# Reshaping a nanobody interface with a kinase regulatory subunit

The target was the cyclin-dependent kinases regulatory subunit from Panagrolaimus.

Target sequence: MKAPPSNTSSHHQKLPFYLRKPEVFPIDAYEFCYSDVYSDDDFDYRHVTIKEQYRKYVPQNCLFSEDEWRGIGVQMSPGWIHFMIHNPEPHILIFRRPKKN

Starting nanobody, numbered sequentially along the chain: EVQLVESGGGLVQAGGSLRLSCAASGSISRILSMGWYRQAPGKQRVVVASIMIDGSIYYSNSVKGRFTISRDNAKNTVYLQMNSLKPEDTAVYYCWLLDLKGREYWGQGTQVTVSS

A model of the two together, with the target as the first chain:
Amino acid sequence: MKAPPSNTSSHHQKLPFYLRKPEVFPIDAYEFCYSDVYSDDDFDYRHVTIKEQYRKYVPQNCLFSEDEWRGIGVQMSPGWIHFMIHNPEPHILIFRRPKKN
Amino acid sequence: EVQLVESGGGLVQAGGSLRLSCAASGSISRILSMGWYRQAPGKQRVVVASIMIDGSIYYSNSVKGRFTISRDNAKNTVYLQMNSLKPEDTAVYYCWLLDLKGREYWGQGTQVTVSS
């Protein structure tokens, strides 16, 4: 059971993400580099890199909801959460997921 | 608690070199990124260079080609080799660490002064 948590936030629309105007961006803006998974005792982690030439389109200091990062074309299994900003390189999205038992 | 201990700062003539070191100690969660920021008087602290868990490296445009960041994972230590120093590089240099839990840690800073 999973409620979609962010449908109400779309009422305050900005133009922060590819998903509002996907036809404006070149097709290669959706080619991401996916890191291997790394872990600690509690979580698996992974980062996904948007091409640096498109970093100016990544909203600063914003964590993406699942709908948002799926909307820009990131493809991962359910359960991954964009939870951390890498300020030197904000076009790198850092995700975690609870470990499966 | 994590502590960052910087060394290697000082006074140097323009065109010279310095090498900064920063060792992380204490109860360290797995490290995502380490690096260096600098702050000139009256200015904001800005990134100089960083190195991520997968080895990828970032340099600010002002230091590309002159500075080299490296890391010794066994010692949780990051280095900054600074060549062809300019008076504009004069600043307090701060070691920075970001762990996998999202915690940031900062060193106390080391002064680098480049005289013309």

All structures and changes in binding described here were computed, and none was measured.

## The CDR1 and CDR2 loops

The first variant put leucine in place of the binder's Ser33 in CDR1 and methionine in place of Ile53 in CDR2. Ser33 had hydrogen-bonded to target His86, and Ile53 had rested against target Tyr38. Predicted binding moved sharply downward, so the starting design remained the baseline. The variant could not be placed reliably on the target. Leucine cannot make serine's hydrogen bond, but either substitution could have been responsible.

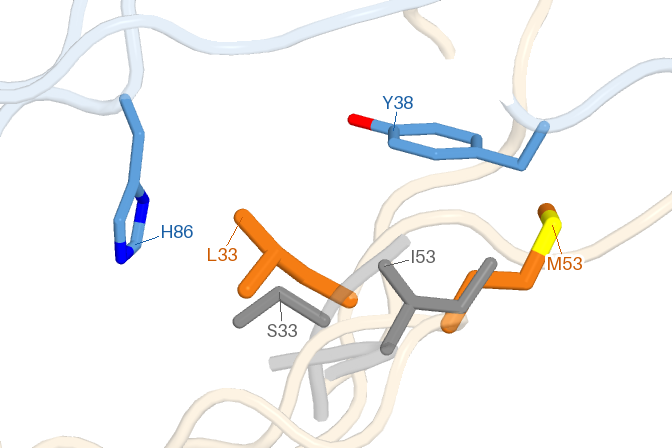
Leucine in place of Ser33 and methionine in place of Ile53, with old side chains gray, new ones orange, and target Tyr38 and His86 blue. Throughout, dashed lines are the polar contacts of just the one model drawn; a bond that most other predictions lack is treated as absent in the text.

Next came phenylalanine in place of Ile53, beside target Tyr38, and threonine in place of Asp99, a CDR3 residue that grazed target Met84. Carrying both, the binder was predicted to bind better, and it became the baseline. Phe53 reached target His47 as well as Tyr38, while Thr99 stayed peripheral. Binder Asp54 lost its contacts with His47, and binder Met52 left target Ile92. The new ring seemed the likelier contributor, though the substitutions were not separated.

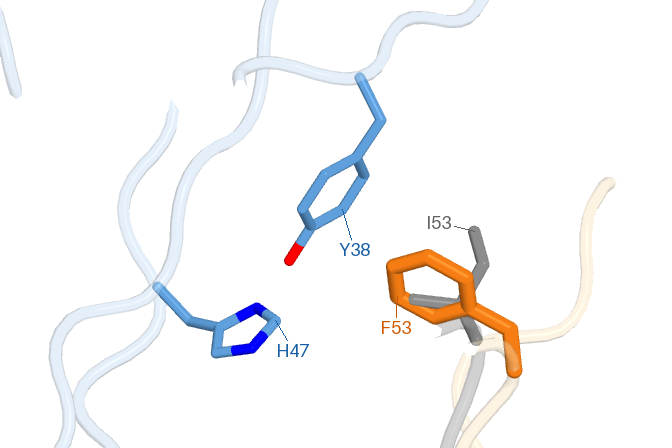
Phenylalanine in place of Ile53, with target Tyr38 and His47.

## Around target Met84, Tyr38 and His47

The binder's Leu98, in CDR3, lay against target Met84. When tryptophan took its place, modelled binding fell steeply. The indole touched target Met84, His86, Asn87 and Pro88, but contacts shifted elsewhere. Binder Ser50 traded target Pro88 for a hydrogen bond to Glu89, while binder Met52 and Phe53 lost target His86 and His47, respectively. The bulky ring probably made its extra contacts at the expense of the fit of CDR2.

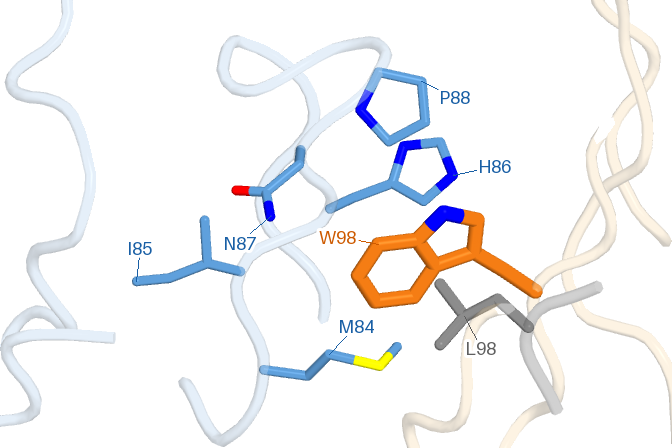
Tryptophan in place of Leu98, with the target stretch from Met84 to Pro88.

The binder's Phe53 spanned target Tyr38 and His47. Introducing methionine in its place greatly decreased predicted affinity. Methionine kept only Tyr38, and a renewed contact between binder Met52 and target Ile92 did not compensate. A flat, rigid ring apparently suited these two aromatic neighbours better than a flexible chain did.

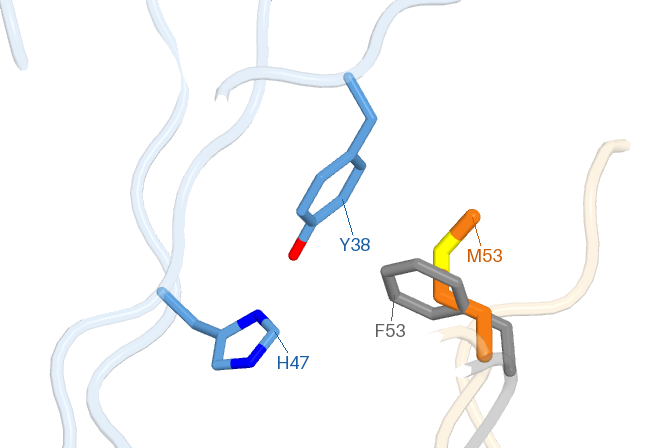
Methionine in place of Phe53, with target Tyr38 and His47.

Another variant combined tyrosine in place of Phe53, at target Tyr38 and His47, with isoleucine in place of Leu98, at target Met84. The predicted direction for binding was downward. Both new residues kept the same partners, so the contacts did not explain the loss. The added hydroxyl or the altered branching may have carried a cost.

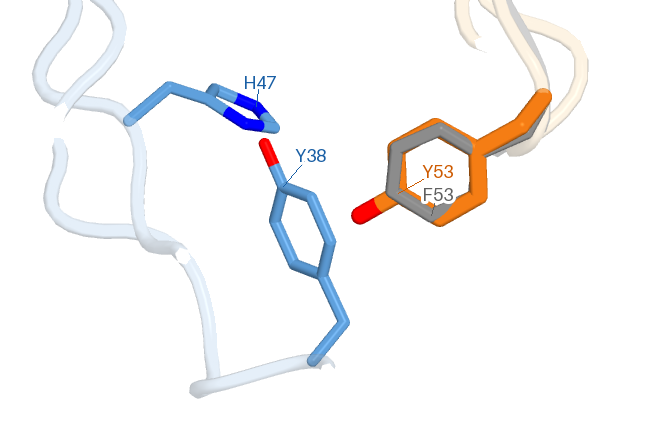
Tyrosine in place of Phe53, with target Tyr38 and His47.

Further along CDR3, Leu100 nestled against target Tyr38 and Tyr45. With valine in its place, the binder was about unchanged in predicted binding, and the baseline kept leucine. Valine touched both tyrosines, and binder Asp54 regained its hydrogen bond to target His47. A somewhat smaller hydrophobic side chain seemed sufficient here.

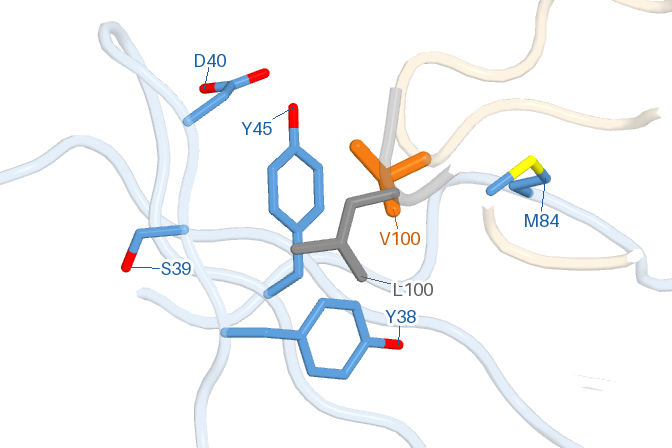
Valine in place of Leu100, with target Tyr38, Tyr45 and nearby residues.

The next pair was phenylalanine in place of Leu32, which touched target Met84 and Ile94 from CDR1, and histidine in place of Leu98, also on Met84. With both applied, computed binding stayed roughly flat, and the pair was not adopted. The old contacts persisted, and binder Phe32 and Trp96 both reached target His86, but binder Ser33 lost its hydrogen bond to that residue. The substitutions could each have been neutral, or they could have cancelled out.

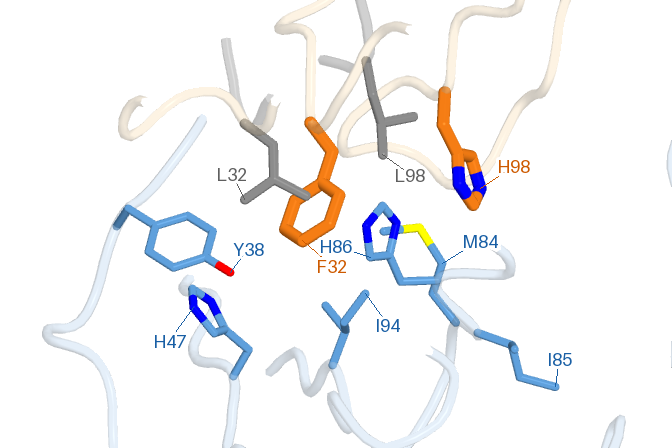
Phenylalanine in place of Leu32 and histidine in place of Leu98, with target residues including Met84, His86 and Ile94.

## The target's histidines and acidic loop

In CDR2, Met52 contacted target His47 and His86, while Lys101 in CDR3 formed salt bridges with target Asp40 and Asp42. Introducing isoleucine in place of Met52 and arginine in place of Lys101 lowered predicted affinity. Arginine kept both bridges, leaned on target Phe43 and hydrogen-bonded to target Tyr45. However, neither Ile52 nor Phe53 of the binder now reached His47, a loss that may have outweighed those additions.

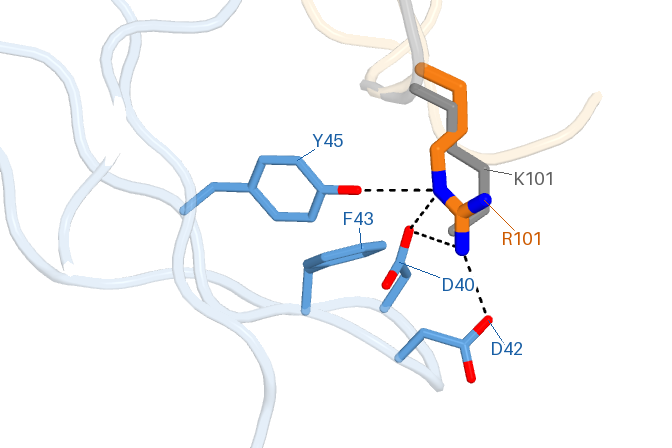
Arginine in place of Lys101, with target Asp40, Asp42, Phe43 and Tyr45.

Threonine in place of Met52 altered the same contact with the two target histidines. Expected binding went down by a wide margin, and no dependable bound arrangement emerged. Threonine is short and polar, so it may have offered too little hydrophobic surface, although there were no contacts to confirm this.

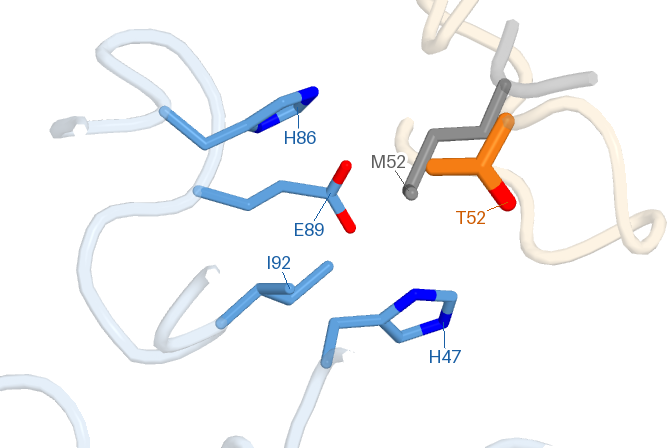
Threonine in place of Met52, with target His47, His86, Glu89 and Ile92.

## The surface around target Tyr38

Glycine in place of Leu100 removed the binder side chain that lay against target Tyr38 and Tyr45. Carrying it, the binder was severely impaired in predicted binding, and its position on the target was uncertain. Unlike valine, glycine had nothing to lay against the tyrosines, and it may also have loosened CDR3.

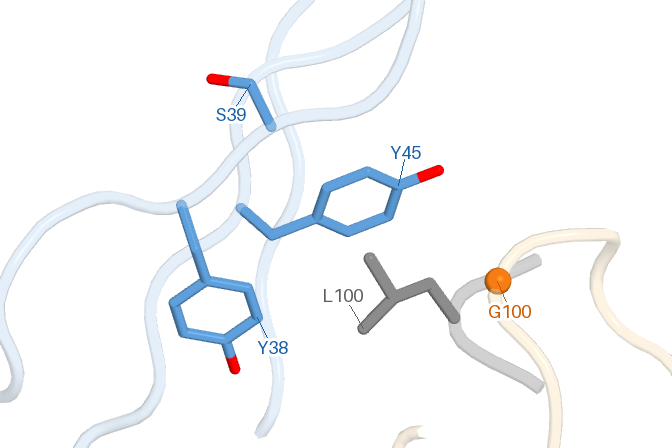
Glycine in place of Leu100, overlaid on the baseline's pose, with target Tyr38, Ser39 and Tyr45.

The following variant put alanine in place of Phe53, the binder's ring beside target Tyr38 and His47. Once this was applied, modelled binding dropped sharply. Alanine made no lasting contact with the target, presumably because a methyl group could not span the distance that the ring had covered.

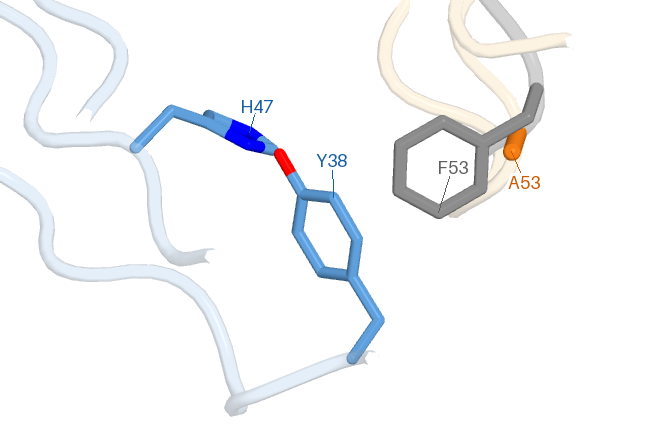
Alanine in place of Phe53, with target Tyr38 and His47.

Phenylalanine in place of Leu32, the binder residue on target Met84 and Ile94, was then tried alone. Introducing it increased predicted affinity, and this variant became the baseline. Phe32 kept both partners and added target Tyr38 and His86. Binder Trp96 also reached His86, and this time Ser33 kept its hydrogen bond. The larger ring probably filled the space more completely, which suggested that histidine at binder position 98 had offset its benefit in the earlier pair.

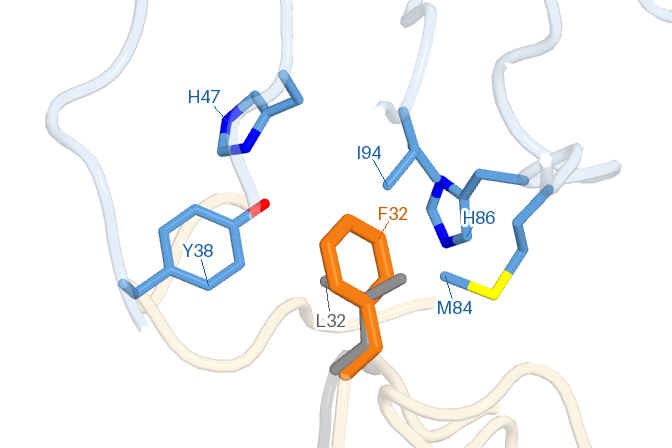
Phenylalanine in place of Leu32, with target Tyr38, His47, Met84, His86 and Ile94.

Glycine in place of Leu100 came up again on this baseline, where the leucine still met target Tyr38 and Tyr45. The computed change in binding was steeply downward. Glycine only brushed target Tyr45, Phe83 and Met84, while binder Met52 lost target His47 and binder Leu98 lost target His86. Even with Phe32 present, the interface appeared to depend on a side chain here.

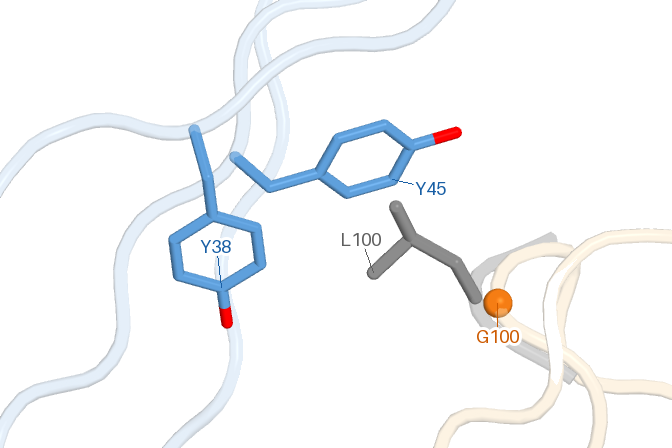
Glycine in place of Leu100, with target Tyr38 and Tyr45.

## The target loop from His86 to Glu89

Isoleucine in place of Met52, which touched target His47 and His86, also returned as a single substitution. Carrying it, the binder was predicted to bind about as well as the baseline, which kept methionine. Isoleucine held only His86, so hydrophobic bulk may have mattered more here than reaching His47. This cast some suspicion on binder Arg101 in the earlier pair, though the baseline had changed in between.

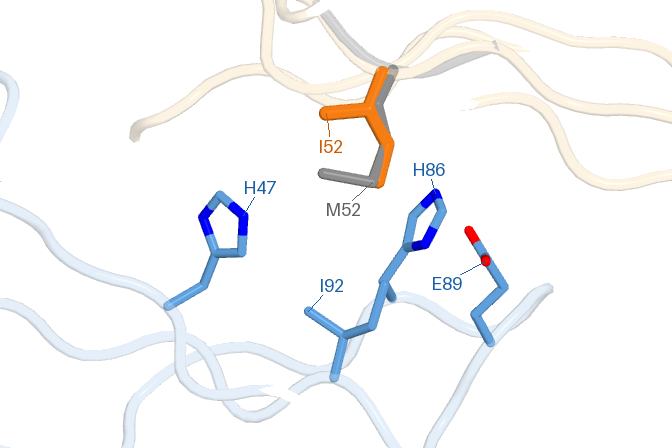
Isoleucine in place of Met52, with target His47, His86, Glu89 and Ile92.

Two aromatic binder residues lay along this loop: Tyr58 of CDR2 on target Pro88 and Glu89, and Trp96 of CDR3 on target His86 and Pro88. With arginine in place of Tyr58 and isoleucine in place of Trp96, predicted binding fell a long way. No trustworthy model of the complex resulted. Aromatic faces often stack well against proline, so losing both was a plausible cause, but their separate shares were unknown.

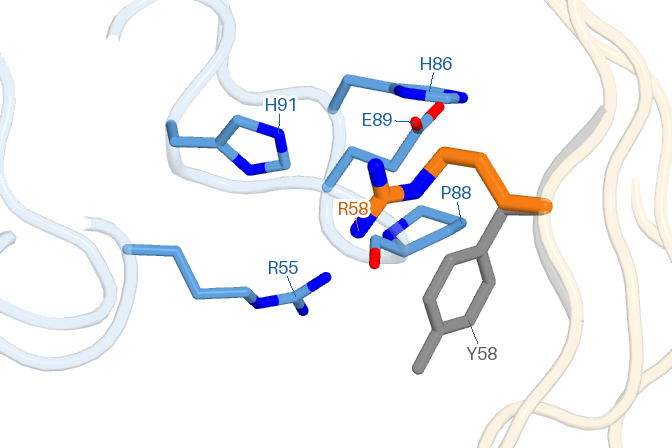
Arginine in place of Tyr58, overlaid on the baseline's pose, with target residues including His86, Pro88 and Glu89.

## From target Tyr38 across to Phe83

The binder's Phe32 contacted target Tyr38, Met84, His86 and Ile94, and its Phe53 contacted target Tyr38 and His47. Introducing leucine in place of each greatly reduced expected affinity. Leu32 retained Tyr38 and Ile94, and Leu53 retained only Tyr38. Hydrophobic character alone seemed unable to replace the reach of the rings, in line with the single substitutions at these positions.

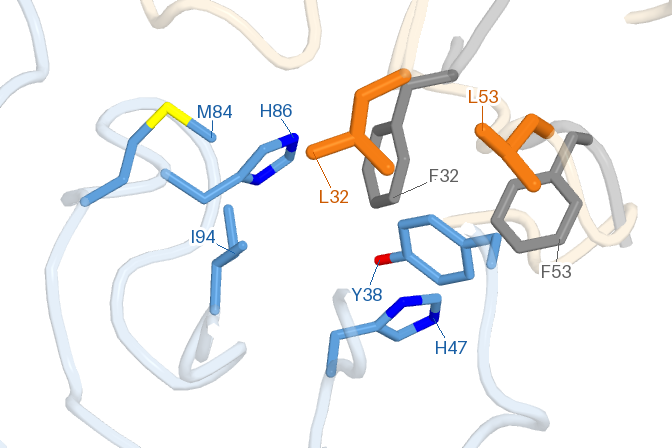
Leucine in place of both Phe32 and Phe53, with target Tyr38, His47, Met84, His86 and Ile94.

Asparagine in place of Gly102 added a side chain where CDR3 had only skimmed target Phe83 and Met84. Predicted binding showed no clear movement either way, and glycine stayed. Asparagine settled against Met84, but a polar amide probably gained little from that nonpolar neighbour.

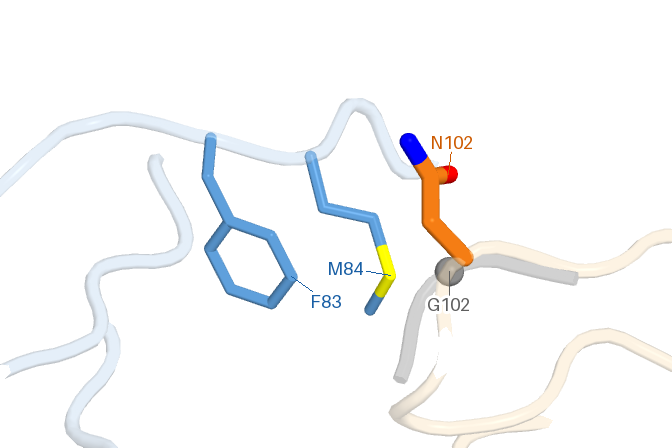
Asparagine in place of Gly102, with target Phe83 and Met84.

## The whole interface

The best design carried phenylalanine in place of Leu32, phenylalanine in place of Ile53 and threonine in place of Asp99. It was predicted to bind far better than the starting nanobody, and its interface was modelled with confidence.

Final sequence: EVQLVESGGGLVQAGGSLRLSCAASGSISRIFSMGWYRQAPGKQRVVVASIMFDGSIYYSNSVKGRFTISRDNAKNTVYLQMNSLKPEDTAVYYCWLLTLKGREYWGQGTQVTVSS

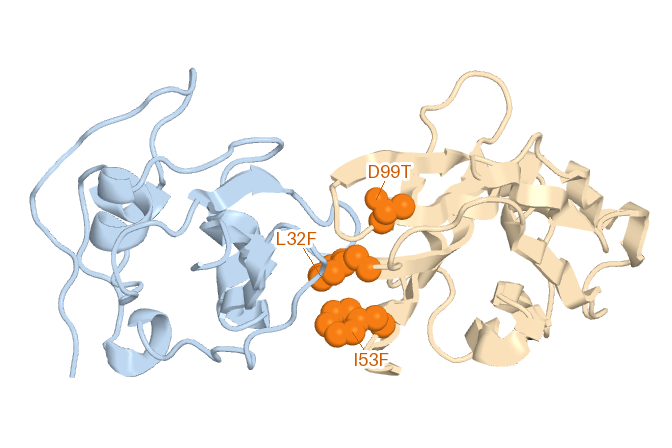
The final complex, with the target pale blue, the binder pale orange and the side chains that differ from the start as orange spheres.

The predictions favored a binder that covered the target's aromatic and nonpolar surface with side chains of well-matched size. Phenylalanine was the best residue tried at binder position 32, against target Tyr38, Met84, His86 and Ile94, and at position 53, against target Tyr38 and His47. Around these rings, they favored medium-sized hydrophobic residues: methionine or isoleucine at 52, leucine at 98, and leucine or valine at 100.

The favored design also kept its Tyr58 and Trp96 against target Pro88, and its Lys101 paired with target Asp40 and Asp42. Binder Ser33 hydrogen-bonded to target His86, and binder Arg30 to the backbone of target Ser39. None of these binder residues was changed alone, so their individual importance remained uncertain.

The predictions argued against trading the ring at binder position 53 for a small or flexible side chain, putting a short polar residue at 52, stripping 100 down to glycine, or crowding 98 with tryptophan. Extra contacts at one position were a poor guide when they came with Phe53 slipping away from target His47.